User: A phenylalanine in a loop sits amid the binding site on this target, an HD/PDEase domain-containing protein from Chitinophagaceae.

The target sequence is MPYASLLVKIEAHVRNLFAIHMHPYLVYHNLSHTENVVRYTARLSEYYDLKPHSHFIIMAAAWFHDTGHLFGEIEGHEARSATLMEKYLGDTISKIYLNHIRQCIMATKMPVHPDNLLEMIICDADTWHLGTTDFFGEDHKVWQEVEARKGKTFDNKPALSLRFMEQHIFFTSYCIQHLSEGKRENVKRLNELIGG

The starting minibinder, 91 residues long, is GREELKEQMRAALRRLIQAGQRLVAGDTAETQRELIAAMRELFSIIYKLYGDERDPEVLRSTLAAIDSAAAAGRAKMSELLSIYDRVTALM

Structure prediction before any mutation:
């Protein structure tokens, strides 16, 4: 099966999973988030001129990476996502490719420590919004979802978000170059919210 | 062993990222020297880990690009970030 044809099938499959298994509390980890990560992954793939097999691996990982949120708790969703990927693709591609896709999905588990360019790409694609003007809206959705799923409220959300932002790094030269200023501005605004 | 080298690679990558951030925030002779040093450090670890697995010509040309940037004293930021990309692609 050519990679492009298989990616079309992966897209259709993942869209169907979200259509069937979506929960109302998934206001952040929804199809729109997956679509954004796929779009950013494609942009980084083009920028780095990834070979067709590497492009396939990282795009498949991007499509599947959050599907585990549809089937359980926040904890362990990365492994569930990888298992869903293997269940769908296991008969159509080699175990080497399955393993590489799994590794990229698992690389999104916080705290992240990517070991290669593909893992760096998906980590940056997954946290792209931290460097954009979308940050506060998306951060609100993250907290909305976490509180609903955990059944509790947090009293120090801006401080927790700031700590996450301070520990976070962009790994790729592209994201360092293009997203660092936006992230600095978001951190500044977050500090103002805490101080105010 | 091999796992210890991978931990060193991850630490060197974080130092490279910090140097890249400083260069992007302020392009000076000092931030360029810091980035070049970090690229050389990461390249050295990659060579120990993967030298037998990577294309010898890519390894040689990447090291030559790092050395050329160091010898020049000043380069365009885009050239330095291109070398950054070549080094991280070898991970």
């Amino acid at each position: 099966m050519p990679y492009a044809s298989l990616l079309v099938k992966i897209e259709a499959h993942v869209r169907n999973l979200f259509a069937i298994h979506m929960h109302p509390y998934l206001v952040y980890h929804n199809l729109s988030h997956t679509e954004n990560v796929v779009r950013y992954t494609a942009r980084l793939s083009e920028y780095y001129d990834l070979k067709p097999h590497s492009h396939f691996i990282i795009m498949a990982a991007a499509w599947f990476h959050d599907t585990g949120h549809l089937f359980g708790e926040i904890e362990g969703h990365e492994a569930r996502s990888a298992t869903l990927m293997e269940k769908y693709l296991g008969d159509t591609i080699s175990k080497i490719y399955l393993n590489h896709i799994r590794q990229c999905i698992m690389a999104t588990k916080m705290p992240v420590h990517p070991d290669n360019l593909l893992e760096m790409i998906i980590c940056d694609a997954d946290t792209w919004h931290l460097g954009t003007t979308d940050f506060f809206g998306e951060d609100h959705k993250v907290w909305q979802e976490v509180e609903a799923r955990k059944g509790k409220t947090f009293d120090n959300k801006p401080a927790l978000s700031l700590r996450f932002m301070e520990q976070h790094i962009f790994f790729t030269s592209y994201c360092i170059q293009h997203l660092s200023e936006g992230k600095r501005e978001n951190v500044k605004r977050l500090n103002e919210l805490i101080g105010g | 062993g091999r796992e210890e080298l991978k931990e060193q690679m991850r630490a060197a990558l974080r130092r490279l990222i910090q140097a890249g951030q400083r260069l992007v925030a302020g392009d000076t002779a000092e931030t360029q020297r810091e980035l070049i040093a970090a690229m050389r450090e990461l390249f050295s670890i990659i060579y120990k880990l993967y030298g037998d697995e990577r294309d010898p010509e890519v390894l040689r040309s990447t090291l030559a690009a790092i050395d050329s940037a160091a010898a020049a004293g000043r380069a365009k930021m885009s050239e330095l970030l291109s070398i950054y990309d070549r080094v991280t692609a070898l991970m």

How do they meet?

Model: Every structure and binding outcome here is a computational prediction, not a measurement. The binder's first helix lies against target loop residues Asp115, Ile169 and Phe171 and reaches the helix bearing Ser173, Ile176 and Gln177. Its fourth helix meets that same target helix, along with target Tyr48, Met120 and the Phe171 backbone.

User: Would R14I+Y84L bind any differently from the starting design?

Model: Yes, it is predicted to bind far more weakly. In the first helix, isoleucine keeps binder Arg14's contact with target Ile169 and adds Phe171. In the fourth, binder Tyr84 hydrogen-bonds to the target's Phe171 backbone and rests against Ser173 and Ile176, whereas leucine, with no hydroxyl, only grazes Ser173. That loss is a plausible cause, though the two mutations are not separated.

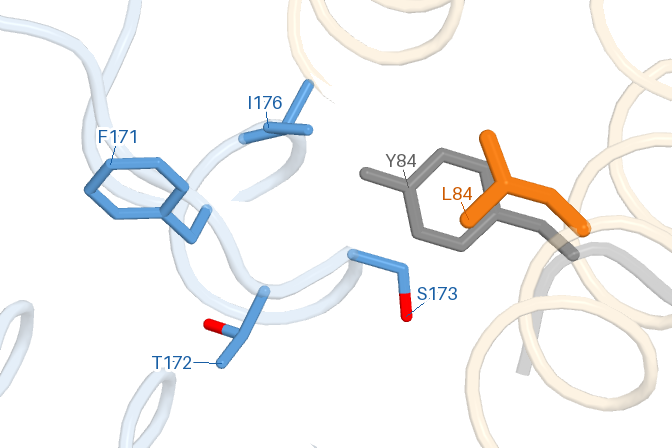
Y84L, with the old side chain gray, the new one orange, and target Phe171, Ser173 and Ile176 blue. Dashes in these pictures mark polar contacts in a single prediction; a bond that most other predictions lack is treated as absent in the text.

User: Does G20A+D85Q bind more tightly or more loosely?

Model: Much more loosely, as modelled. Alanine's methyl group brings the first helix into fuller contact with target Ile176. Glutamine in the fourth helix still touches target Tyr48 but loses binder Asp85's hydrogen bond to target Ser173, and binder Val24 leaves target Gln177. The losses seem to outweigh the gain.

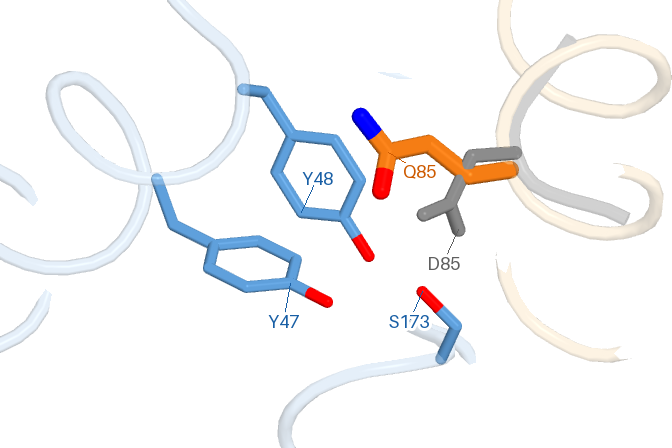
D85Q beside target Tyr47, Tyr48 and Ser173.

User: What is your estimate for R60E+L81T: does it strengthen, weaken or preserve binding?

Model: It strengthens predicted binding, and this mutant becomes the running best. Binder Leu81, in the fourth helix, merely leans on target Gln177, while threonine hydrogen-bonds to it. Binder Leu13 also gains contact with target Phe171. Position 60, in the third helix, has no lasting target contact either way, although its charge reversal could contribute.

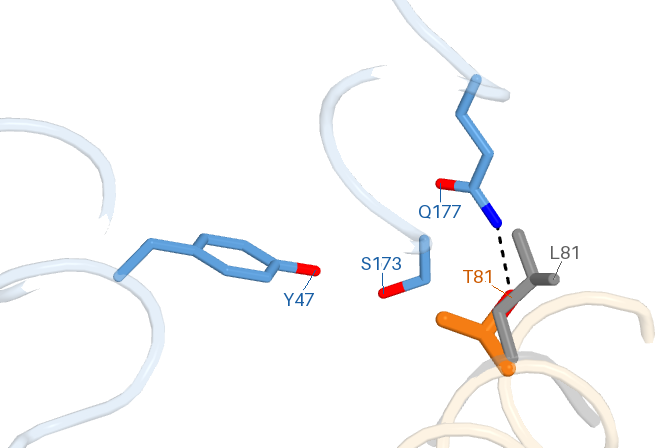
L81T beside target Tyr47, Ser173 and Gln177.

User: Would Q21W+Y84T bind any differently from this running best?

Model: Yes, far more weakly by prediction, with no reliable placement on the target. Binder Gln21, in the first helix, only brushes target Ile169, and tryptophan adds considerable bulk there. Threonine has a hydroxyl but is probably too short to reach the target backbone as binder Tyr84 does.

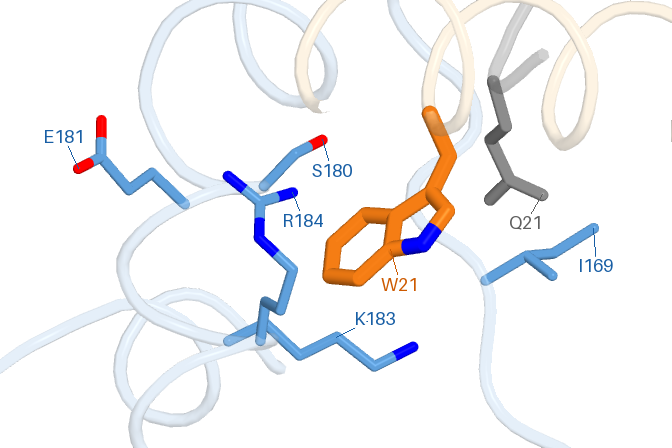
Q21W near target Ile169, Ser180 and Arg184.

User: Is R10K+D85S tighter or looser?

Model: It is computed to be far looser, and its bound arrangement is uncertain. Binder Arg10, in the first helix, forms a salt bridge with target Asp115, while binder Asp85 bonds to target Ser173. Lysine keeps the charge but lacks arginine's forked tip, and serine is shorter than aspartate and neutral, so either link might suffer.

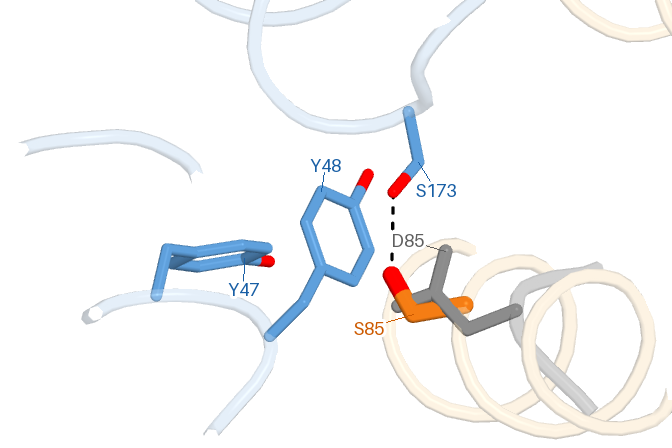
D85S with target Tyr47, Tyr48 and Ser173.

User: Does I17W+Y84S strengthen, weaken or preserve binding?

Model: It weakens it greatly, by this estimate, and no trustworthy complex emerges. Binder Ile17, in the first helix, nestles among target Ile169, Phe171 and Ile176. Tryptophan may overfill that hydrophobic patch, while serine lacks the ring and reach of binder Tyr84.

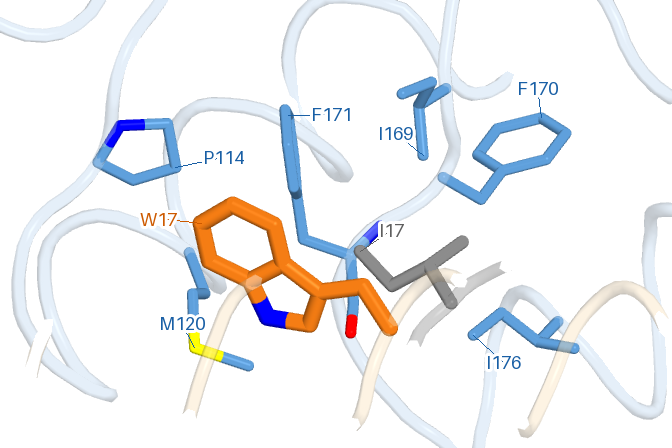
I17W among target Ile169, Phe171 and Ile176.

User: Would M9A+R14E make any difference?

Model: Yes, expected binding is far weaker, with no dependable docking. In the running best's first helix, Met9 touches target Asp115, and Arg14 hydrogen-bonds to the target's Val112 backbone while lying against Ile169. Alanine has little reach, and glutamate cannot donate a hydrogen bond as arginine does, so both could cost contact.

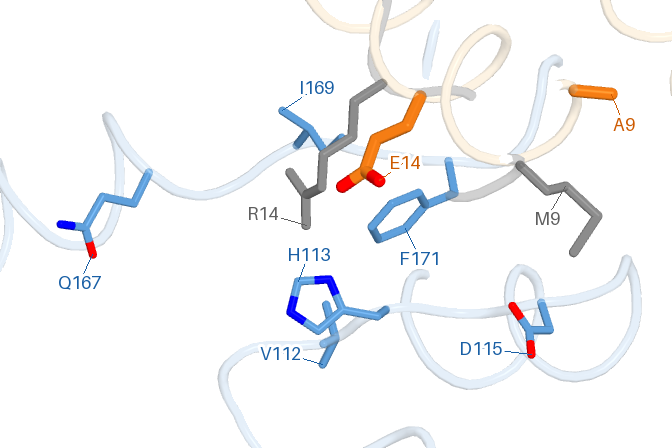
M9A+R14E near target Val112, Asp115 and Ile169.

User: Does R14N+I17M hold the target more tightly or more loosely?

Model: Much more loosely in the prediction, which leaves the new contacts unresolved. Asparagine may be too short to span target Val112 and Ile169 as binder Arg14 does. Flexible methionine may also fit the hydrophobic patch less well than the branched binder Ile17.

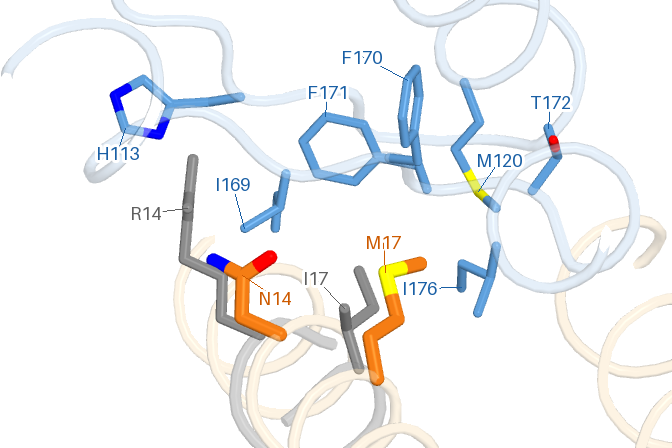
R14N+I17M laid onto the earlier design's pose, near target His113, Ile169, Phe171 and Ile176.

User: What is your best estimate for R10W+R14E?

Model: It sharply weakens computed binding. Tryptophan lies against target His113, Pro114 and Phe171 but gives up the salt bridge to Asp115. Glutamate loses the bond to target Val112 and scarcely reaches Ile169. Binder Asp85, Thr88 and Met91 also lose their packing against target Tyr48, Met120 and Asp115, respectively, suggesting a disturbance across the interface.

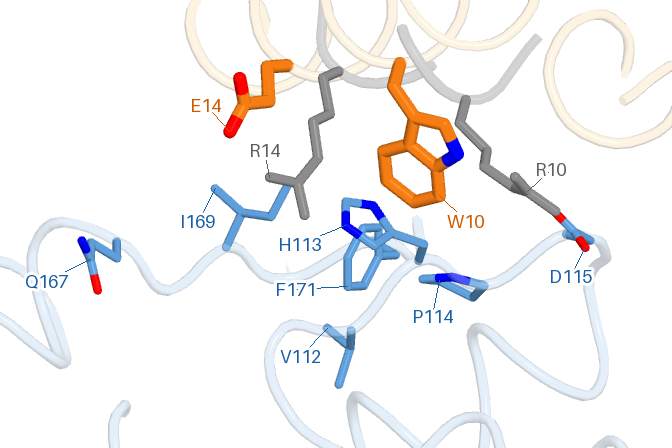
R10W+R14E with target His113, Pro114, Asp115, Ile169 and Phe171.

User: Would T81Y+M91V bind any differently?

Model: Yes, far more weakly, as modelled. Tyrosine trades threonine's hydrogen bond for packing against target Ser173, Ile176 and Gln177, and the binder's last residue shifts from target Asp115 to Asn116. The first helix gains contacts, including a bond from binder Gln21 to the target's Phe170 backbone. However, binder Leu13 leaves target Phe171 and binder Ile17 leaves target Ile176, and those hydrophobic losses may matter more.

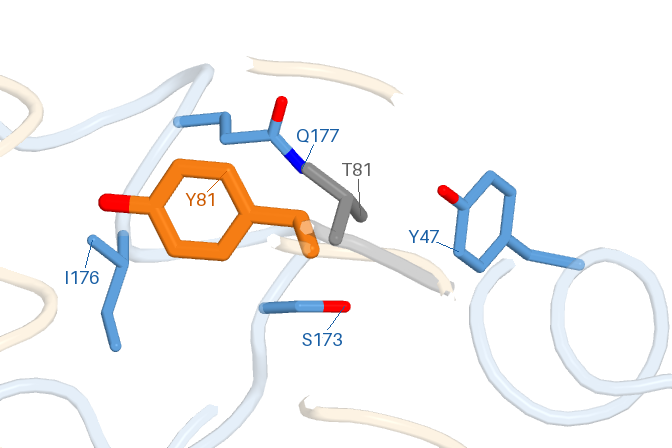
T81Y beside target Tyr47, Ser173, Ile176 and Gln177.

User: Is L13F+T81K tighter or looser than the running best?

Model: It is predicted to be much looser. Phenylalanine in the first helix keeps target Phe171 and adds Met120. Lysine still bonds to target Gln177, adds a bond to Tyr47 and lies along Tyr47 and Ser173. These added contacts do not explain the decline.

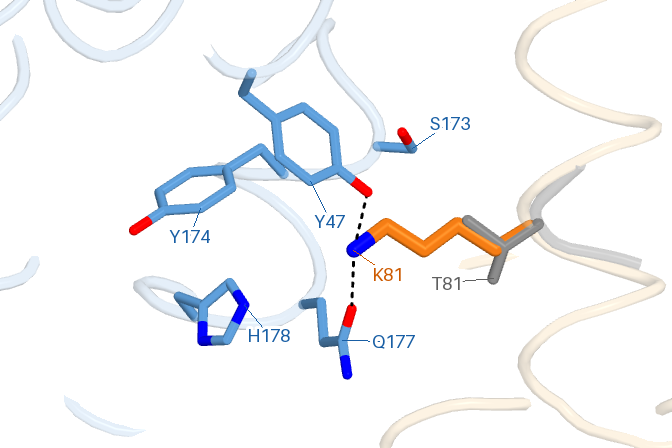
T81K beside target Tyr47, Ser173 and Gln177.

User: Does R14F+I17M strengthen, weaken or preserve binding?

Model: It weakens it substantially, by this estimate. Phenylalanine retains target Ile169, but its ring cannot make arginine's bond to the Val112 backbone. Methionine keeps target Ile169 and Phe171 but loses Ile176. Either loss could be responsible.

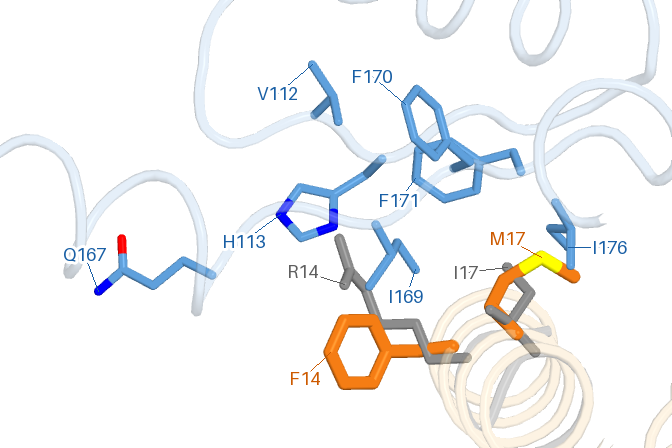
R14F+I17M near target Val112, Ile169, Phe171 and Ile176.

User: Would I17V+T81F bind any differently?

Model: Yes, more strongly by prediction, and both mutations join the running best. Valine, branched like isoleucine but smaller, keeps target Ile169, Phe171 and Ile176. Phenylalanine replaces threonine's hydrogen bond with packing across target Ser173, Ile176 and Gln177, and binder Leu13 gains target Met120. Tyrosine at binder position 81 touches the same residues yet belongs to a much poorer mutant, so the difference may lie in its hydroxyl or in the accompanying mutations.

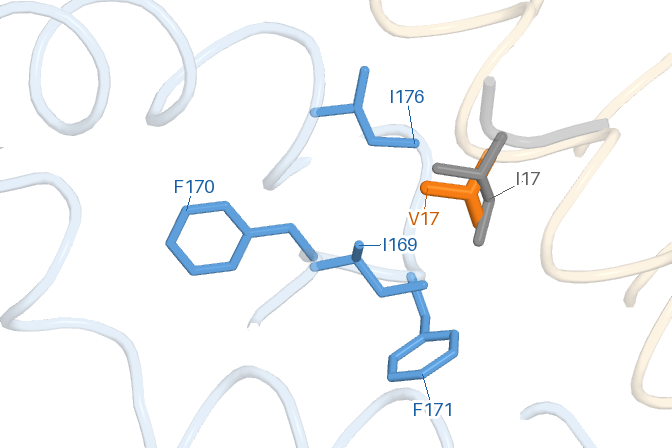
I17V among target Ile169, Phe170, Phe171 and Ile176.

User: Does L13I+D85V bind more tightly or more loosely than that?

Model: Far more loosely, as computed. Isoleucine keeps target Phe171 but loses Met120, perhaps because it branches nearer the backbone than leucine. Valine still touches target Tyr48, but its side chain cannot hydrogen-bond to Ser173.

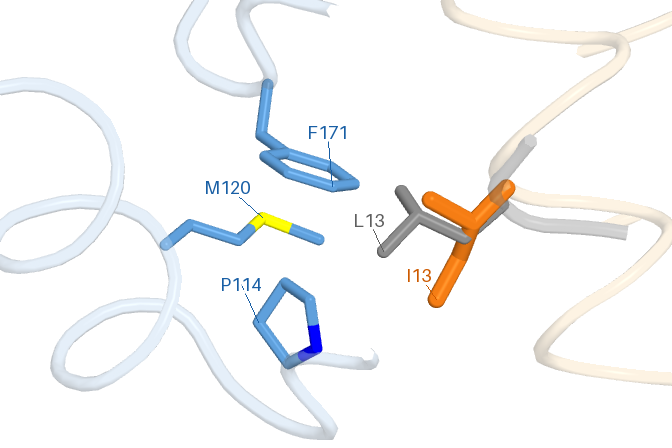
L13I with target Pro114, Met120 and Phe171.

User: What is your estimate for R10K+L13E?

Model: It greatly weakens predicted binding, leaving no credible placement. Binder Arg10 now rests on target His113 as well as pairing with Asp115, which lysine may not reproduce. Glutamate puts a charge where binder Leu13 meets the nonpolar target Met120 and Phe171, a likely mismatch.

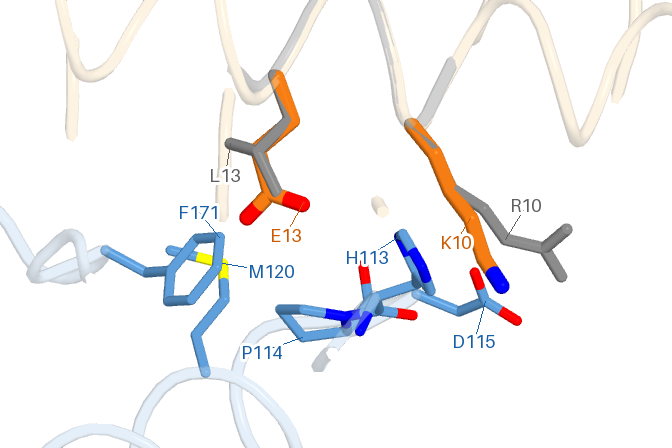
R10K+L13E laid onto the earlier design's pose, near target His113, Asp115, Met120 and Phe171.

User: Which design is best overall?

Model: The one carrying I17V+R60E+L81F relative to the start. It is predicted to bind far better than the starting design, with a confidently modelled interface.

Its sequence is GREELKEQMRAALRRLVQAGQRLVAGDTAETQRELIAAMRELFSIIYKLYGDERDPEVLESTLAAIDSAAAAGRAKMSELFSIYDRVTALM

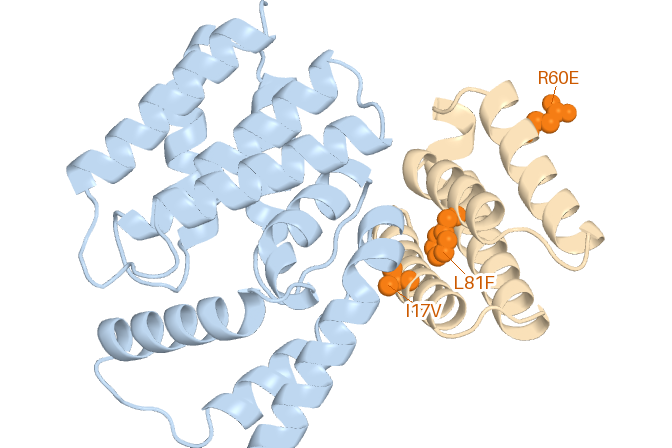
The final complex, with the target pale blue, the binder pale orange and the side chains that differ from the start as orange spheres.

User: What does this target want from a binder?

Model: The mutations all come in pairs, so individual preferences are inferences. The predictions favor a closely fitted hydrophobic center: binder Leu13 against target Met120 and Phe171, a compact branched residue at binder position 17 among target Ile169, Phe171 and Ile176, and binder Phe81 along the target helix, where threonine also serves.

Around that center they favor specific polar links: binder Arg10 to target Asp115, binder Arg14 and Tyr84 to the target backbone at Val112 and Phe171, and binder Asp85 to target Ser173. They disfavor mutants that replace those links, put tryptophan or methionine at binder position 17, or give binder position 13 a different shape or a charge, even when new contacts appear.